# Reading a minibinder interface, one mutant at a time

A lone arginine stands out on our target, the only charged side chain in a site otherwise made of hydrophobic and neutral polar residues. The target is a phosphotransferase system EIIB component type 2/3 domain-containing protein from Schleiferilactobacillus, possibly just one domain of it, and its partner is a helical minibinder of 94 residues.

Target sequence: MAAIKRVLIVCGAGVVTSTIAIQRLQEEIDRRGLSRQIALSQGNFQDALADGATYDLVCSTTQMPASMPPMMTALPLVSTVGLDQFYTDFFSTLGFVSPS

Starting binder sequence: SPVMEVVNMLREILEGILERIDRLGIGSERELQRVLSQLRAEFAEFYDQLEAQFRREGWDVDALRRAWDRTEQEVYDGVKRRVREVRRRRPHHN

The predicted pose of the binder on its target:
């Protein structure tokens, strides 16, 4: 049984932007049939500093200190600019093959 | 277009914040300044990342700047207006 991949979503100043990002990412995870293999959590900067190392991936709209890999920008989840490339990178980083 | 996607992002953020203001009854000047401070900080980070992406892609950074400046002000004005509406509807008891 493959372990569930744990992803932390951090947006800087606002809960609203984290909610948008998580909703959009969860929809794409669901579309790809990966809902039972990827678990999303919402957090702030302090959560990332305290527990970031426990996650398989941290996606953040704010700059984070160099620490536990891997890290990705969450901005495409909010802006939709570059969203396809974000998904390609996101699933590849977690070890999933991106369907076309 | 990528510029229009950015404009839509800012407007989605505004709508979400207005809903939160209504739901939580945010009407005080202190709460307003906290919301605006958080927005300014987050928007500065967003703009820097978007500008870098536009330059990497060869997209029109000047168009981004113009649309950003206009829409960002629209967001701040919308937040201020809604907080003042909430204040008028529910006079604050101090």
């Amino acid at each position: 049984m493959a372990a569930i991949k744990r992803v932390l979503i951090v947006c800087g100043a606002g809960v609203v932007t984290s909610t948008i990002a998580i909703q959009r990412l969860q929809e794409e995870i669901d579309r790809r049939g990966l809902s039972r293999q990827i678990a999303l959590s919402q957090g702030n900067f302090q959560d990332a500093l305290a527990d970031g190392a426990t996650y398989d991936l941290v996606c953040s709209t704010t700059q984070m200190p160099a620490s536990m890999p891997p890290m990705m920008t969450a901005l495409p989840l909010v802006s939709t600019v570059g969203l396809d490339q974000f998904y390609t990178d996101f699933f590849s980083t977690l070890g999933f093959v991106s369907p076309s | 277009s990528p510029v229009m996607e950015v404009v839509n992002m800012l407007r989605e953020i505004l709508e979400g914040i207005l809903e939160r203001i209504d739901r939580l009854g945010i009407g005080s000047e202190r709460e307003l300044q906290r919301v605006l401070s958080q927005l300014r900080a987050e928007f500065a980070e967003f703009y820097d990342q978007l500008e870098a992406q536009f330059r990497r892609e060869g997209w029109d950074v000047d168009a981004l700047r113009r649309a950003w400046d206009r829409t960002e002000q629209e967001v701040y004005d919308g937040v201020k207006r809604r907080v003042r509406e909430v204040r008028r509807r529910r006079p604050h008891h101090n």

However plausible they look, all structures and binding effects here are computed predictions, not measurements. Each mutant is built from and compared with the best design so far, called the reference. The first reference is the starting binder, which has no reliably predicted position on the target.

## 1. Binder position 13

Is leucine in place of Ile13 a predicted downgrade from the reference?

Result: Yes, a downgrade. This helix 1 substitution only moves a branch in the side chain. Neither version docks convincingly, so contacts cannot explain the difference. Ile13 stays.

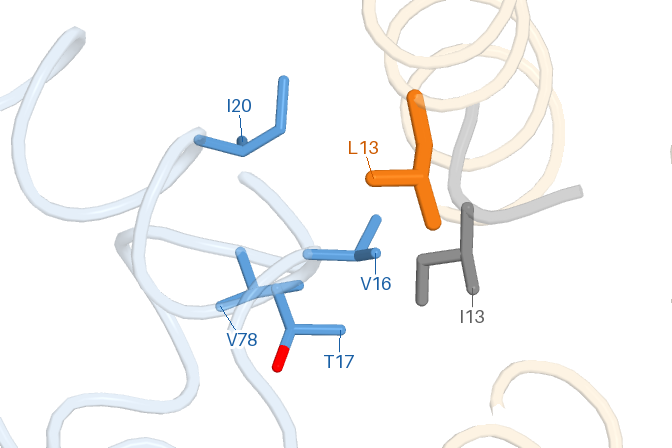
Leucine in place of binder Ile13, with the old side chain gray, the new one orange, and target Val16, Thr17, Ile20 and Val78 blue. Here and below, any dashes link polar atoms that lie close in one sampled model; a bond that most other predictions lack is treated as absent in the text.

## 2. Binder positions 5, 38 and 81

Is predicted binding enhanced by lysine in place of Glu5, glutamate in place of Gln38 and glutamate in place of Arg81?

Result: Yes, greatly enhanced. The binder now takes up a credible position. Lys5, in helix 1, rests against target Val81, and Glu38, in helix 2, meets target Ala13. The binder's Glu81, in helix 3, makes no lasting contact. No single substitution can take the credit, and all three enter the new reference.

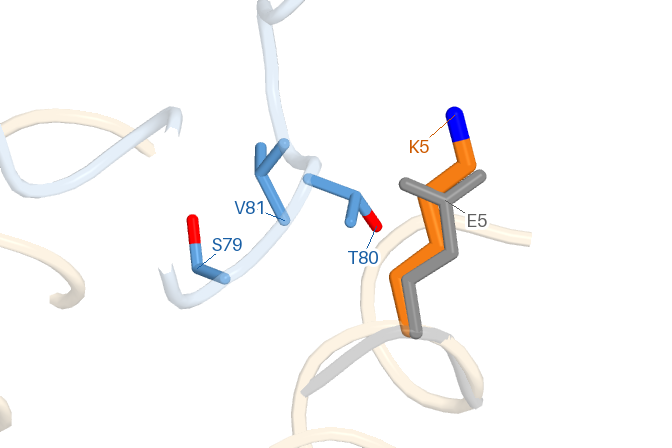
Lysine in place of binder Glu5, with target Ser79, Thr80 and Val81.

## 3. Binder position 46

Does leucine in place of Phe46 compromise binding?

Result: Yes, predicted binding is compromised. The phenylalanine ring reaches from helix 2 to target Thr17, Thr61 and Leu75. Leucine only grazes Thr17 and Leu75, and binder Gln49 also loses its packing against target Leu75. Leucine is hydrophobic too, but apparently fills this space less well. Phe46 stays.

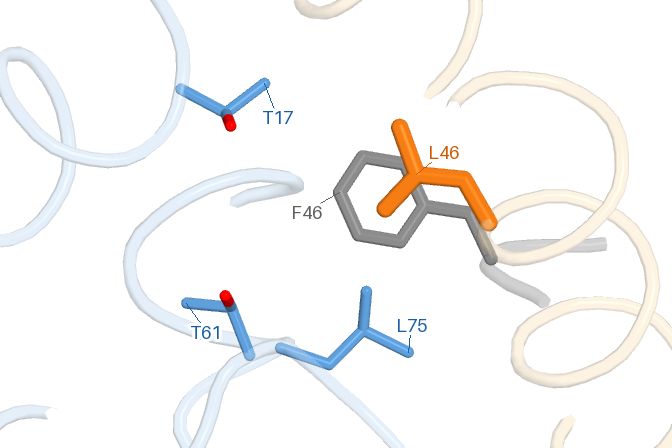
Leucine in place of binder Phe46, with target Thr17, Thr61 and Leu75.

## 4. Binder position 17

Is the mutant with threonine in place of Ile17 worth synthesizing for tighter binding?

Result: Yes, likely worth it, as predicted binding improves. Isoleucine in helix 1 sits against target Val16, whereas the smaller, more polar threonine hardly reaches it. That lighter contact does not by itself explain the gain. Thr17 joins the reference.

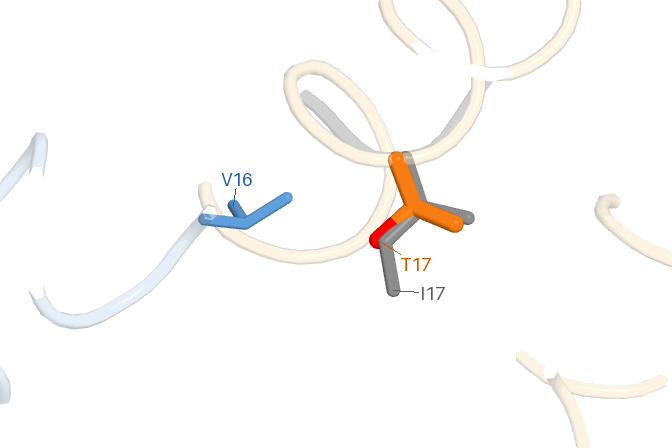
Threonine in place of binder Ile17, beside target Val16.

## 5. Binder position 45

Should glutamine in place of Glu45 be considered a downgrade?

Result: No, the prediction is essentially a lateral move. Glutamate in helix 2 leans on target Thr62, while its neutral counterpart only brushes it. Neither the charge nor the closer contact seems to matter much here. The reference keeps Glu45.

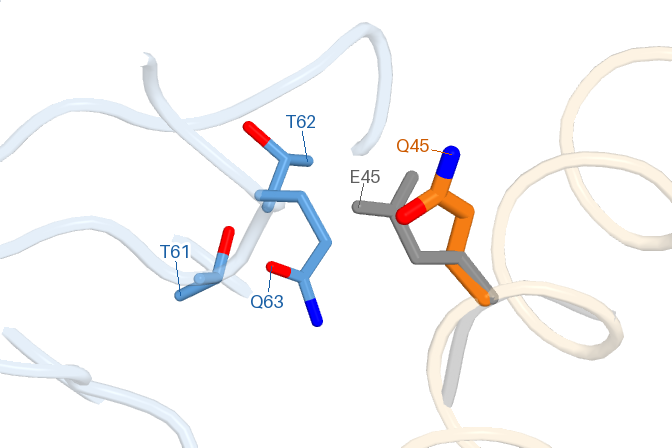
Glutamine in place of binder Glu45, with target Thr61, Thr62 and Gln63.

## 6. Binder positions 5, 42 and 45

Is binding enhanced by isoleucine in place of Lys5, arginine in place of Glu42 and aspartate in place of Glu45?

Result: No, predicted binding is sharply diminished. In the reference, Lys5 meets target Val81, Glu42 hydrogen-bonds to target Thr17, and Glu45 touches target Thr62. The mutant cannot be placed reliably and is dropped. Arginine's side chain cannot accept a hydrogen bond as glutamate's does, which may contribute, but the three effects are entangled.

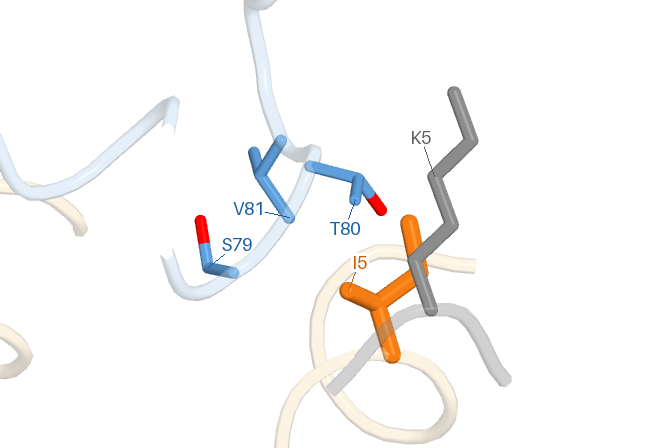
Isoleucine in place of binder Lys5, with target Ser79, Thr80 and Val81.

## 7. Binder positions 12, 46 and 53

Do glutamine in place of Glu12, asparagine in place of Phe46 and leucine in place of Gln53 compromise binding?

Result: Yes, predicted binding is severely compromised. Glu12, in helix 1, lies against target Ile20 and forms a salt bridge with target Arg24, the lone arginine. Neutral glutamine loses the bridge and only skims target Val16, Ile20 and Val78. Asn46 keeps target Leu75 but loses target Thr17, while Leu53 preserves the contact with target Val81. The losses at 12 and 46 are the likelier causes, and the reference stands.

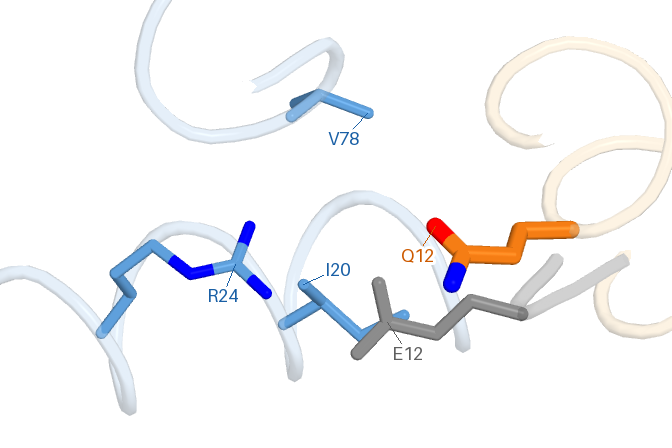
Glutamine in place of binder Glu12, with target Ile20, Arg24 and Val78.

## 8. Binder positions 12, 45 and 50

For tighter binding, is it worth making the mutant with leucine in place of both Glu12 and Glu45, and phenylalanine in place of Leu50?

Result: No, it is predicted to bind far worse. Leu12 cannot form the salt bridge and scarcely reaches target Ile20 and Arg24. Leu45 still meets target Thr62, and Phe50 keeps target Leu75 while adding target Ser79. More hydrophobic surface does not pay off in this combination, which is set aside.

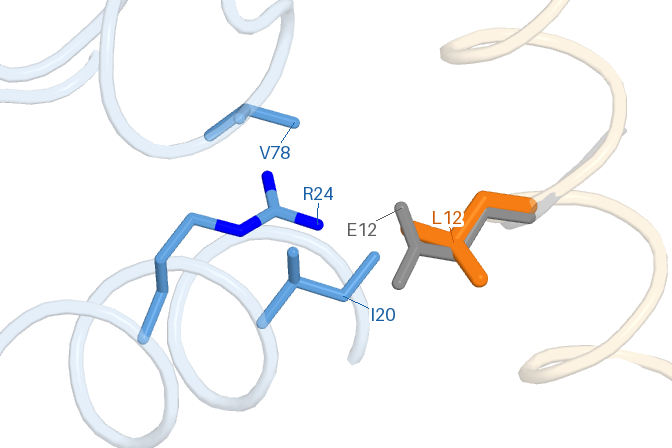
Leucine in place of binder Glu12, with target Ile20, Arg24 and Val78.

## 9. Binder position 46

Is arginine in place of Phe46 a predicted downgrade?

Result: Yes, a large one. Arginine trades the ring's packing against target Thr17 and Leu75 for hydrogen bonds to the backbone and side chain of target Thr61. Binder Ile13 also loses contact with target Thr17. The new bonds probably cannot repay the lost packing and the cost of drawing a charge out of water. Phe46 stays.

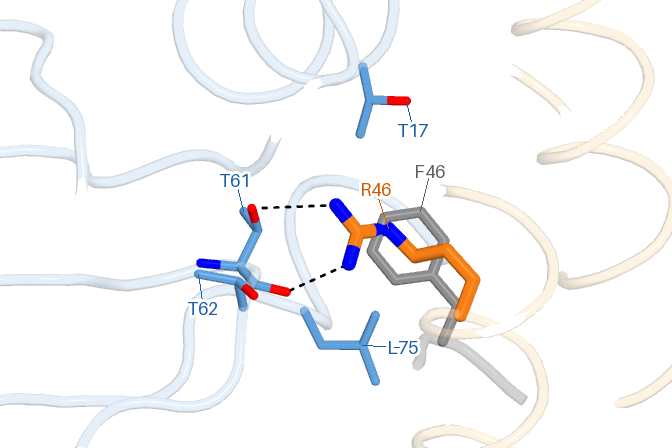
Arginine in place of binder Phe46, with target Thr17, Thr61, Thr62 and Leu75.

## 10. Binder positions 12, 45 and 50

Is binding enhanced by tyrosine in place of Glu12, glutamine in place of Glu45 and valine in place of Leu50?

Result: No, modelled binding is greatly diminished. The mutant finds no dependable docking position, and the reference holds. Gln45 is tolerated alone, so suspicion falls on removing the charged partner of target Arg24, shortening the side chain that covers target Leu75, or both.

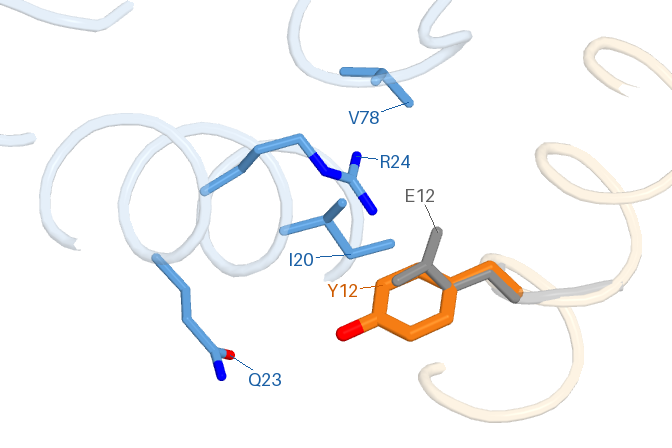
Tyrosine in place of binder Glu12, overlaid on the reference pose, with target Ile20, Gln23, Arg24 and Val78.

## 11. Binder position 53

Does leucine in place of Gln53 compromise binding?

Result: No, predicted binding is intact and about the same. Either side chain reaches from helix 2 to target Val81, so this contact does not seem to need the amide. That also points to positions 12 and 46 as the trouble in mutant 7. The reference keeps Gln53.

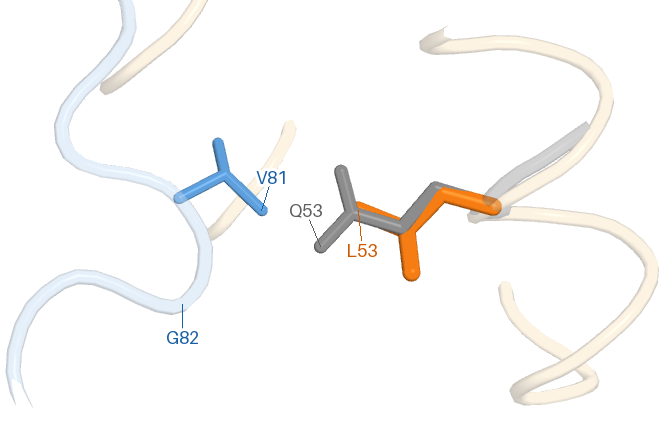
Leucine in place of binder Gln53, with target Val81 and Gly82.

## 12. Binder positions 9, 12 and 45

Is a mutant with arginine in place of both Met9 and Glu12, and valine in place of Glu45, worth synthesizing for tighter binding?

Result: No, it is expected to bind far worse. In the reference, Met9 in helix 1 lies against target Val78 and Ser79, Glu12 pairs with target Arg24, and Glu45 meets target Thr62. The mutant has no trustworthy placement and is discarded. Repulsion between binder Arg12 and target Arg24 is plausible, as is a penalty for charge beside target Val78, but neither is isolated.

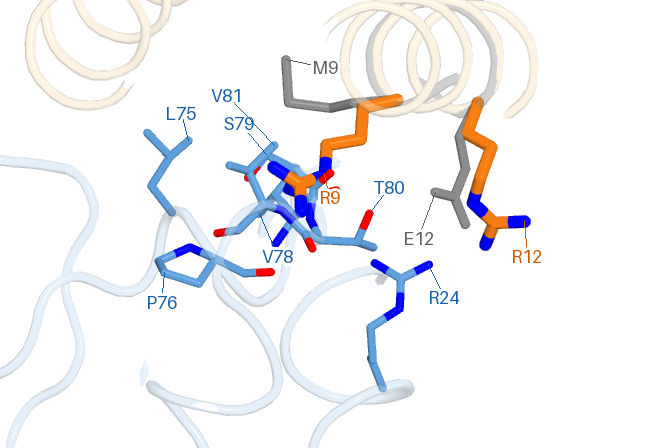
Arginine in place of binder Met9 and Glu12, overlaid on the reference pose, with target residues including Arg24, Val78 and Ser79.

## 13. Binder positions 42, 46 and 50

Do glutamine in place of both Glu42 and Phe46, and valine in place of Leu50, amount to a downgrade?

Result: Yes, a steep predicted downgrade. In the reference, these helix 2 residues together cover target Thr17 and Leu75. The mutant no longer docks convincingly, so the reference remains. Losing the ring fits the other results at position 46, though the accompanying substitutions may add to the damage.

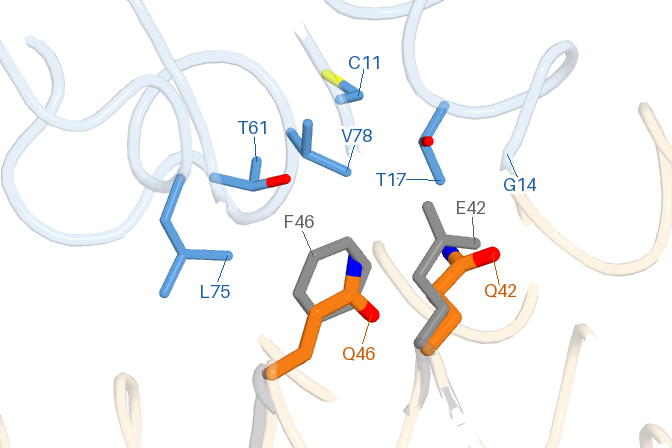
Glutamine in place of binder Glu42 and Phe46, overlaid on the reference pose, with target residues including Thr17, Thr61 and Leu75.

## 14. Binder position 17

Is binding enhanced by tyrosine in place of Thr17?

Result: No, predicted binding is essentially unaltered. Tyrosine rests on target Val16, which threonine only grazes, and binder Glu38 gains contact with target Gly14. Small threonine and large tyrosine fare alike while isoleucine trails, so neither size nor contact with target Val16 explains the order. The binder keeps Thr17.

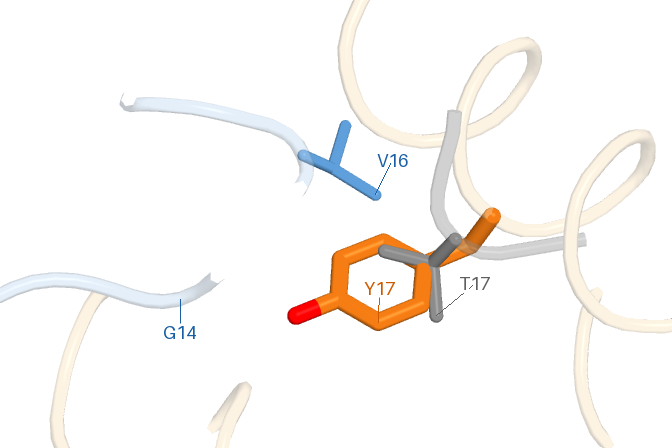
Tyrosine in place of binder Thr17, with target Gly14 and Val16.

## 15. Binder positions 16, 42 and 68

Do arginine in place of Gly16, alanine in place of Glu42 and phenylalanine in place of Trp68 compromise binding?

Result: Yes, computed binding is compromised. Where glycine in helix 1 just brushes target Val16, arginine lies across target Val16 and Ile20 and hydrogen-bonds to target Gln23. Binder Glu45 gains a hydrogen bond to target Thr62. Ala42, however, gives up the hydrogen bond and packing at target Thr17, touching target Ala13 instead.

That loss may outweigh the gains. Position 68, in helix 3, has no stable target contact either way, but could affect the binder's own fold. None of the three is kept.

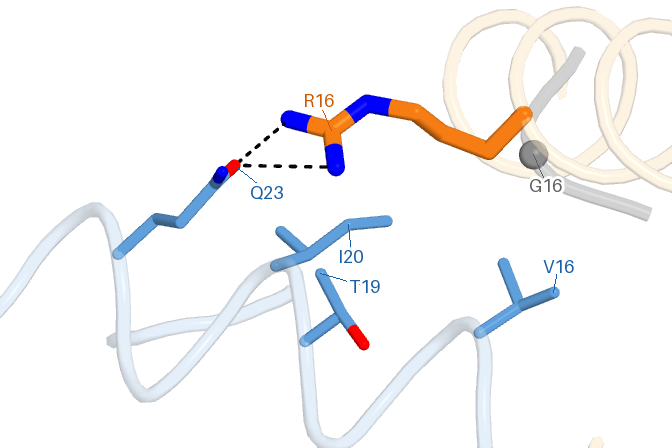
Arginine in place of binder Gly16, with target Val16, Thr19, Ile20 and Gln23.

## 16. Binder position 18

If tighter binding is the goal, is glutamine in place of Leu18 worth making?

Result: Probably not, as predicted binding looks unchanged. Neither side chain at this helix 1 position engages the target consistently, which may be why the change in polarity matters little. Leu18 stays.

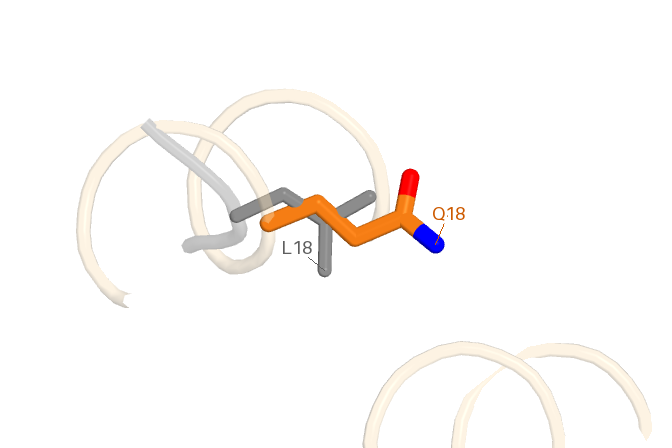
Glutamine in place of binder Leu18, with no target residue close enough to draw.

## 17. Binder position 12

Is tyrosine in place of Glu12, on its own, a predicted downgrade?

Result: Yes, a downgrade. Tyrosine keeps the packing against target Ile20 but loses the salt bridge to target Arg24, suggesting that the negative charge itself matters. The drop is smaller than in mutant 10, so the other substitutions there probably add to the harm. Glu12 stays.

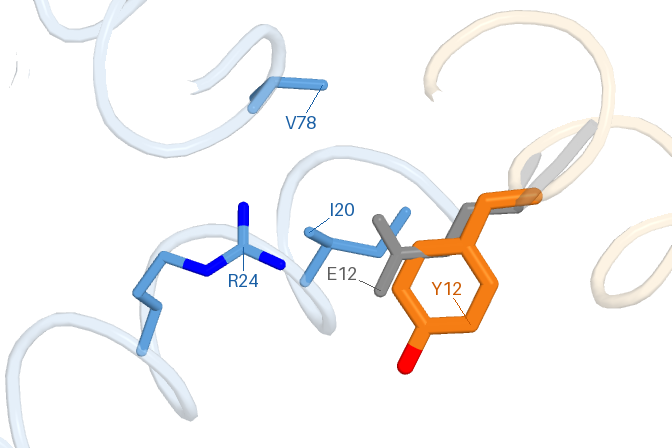
Tyrosine in place of binder Glu12, with target Ile20, Arg24 and Val78.

## What this target wants from a binder

The best design overall is mutant 4, carrying Lys5, Thr17, Glu38 and Glu81. It has a confidently modelled interface and is predicted to bind far better than the start.

Final binder sequence: SPVMKVVNMLREILEGTLERIDRLGIGSERELQRVLSELRAEFAEFYDQLEAQFRREGWDVDALRRAWDRTEQEVYDGVKERVREVRRRRPHHN

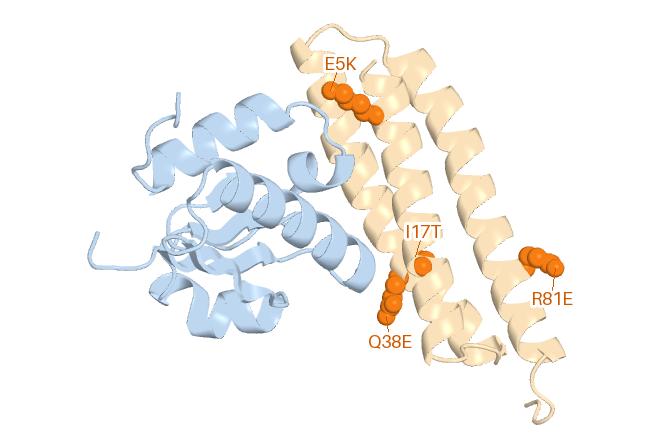
The whole final complex, with the target pale blue, the binder pale orange and the side chains that differ from the start as orange spheres.

The predictions favor a binder that lays two helices across the site, with an aromatic ring at position 46 against target Thr17 and Leu75, and a negative charge at position 12 opposite target Arg24. Single substitutions support both Phe46 and Glu12.

Evidence from combined substitutions is less direct, but favors keeping glutamate at 42 to hydrogen-bond with target Thr17, leucine at 50 against target Leu75, and methionine at 9 against target Val78 and Ser79. Lys5, Glu38 and Glu81 are supported only as a set. In the final model, binder Ile13 also meets target Thr17, and binder Gln49 hydrogen-bonds to target Thr73 and the backbone of target Thr61. Binder Lys5, Gln53 and Trp59 gather around target Val81.

Binder position 17 does better with threonine or tyrosine than with isoleucine, and there is room for glutamine at 18 or 45 and leucine at 53. The predictions argue against a smaller or charged side chain at 46, against removing the acid at 12, and against assuming that extra contacts make a better design.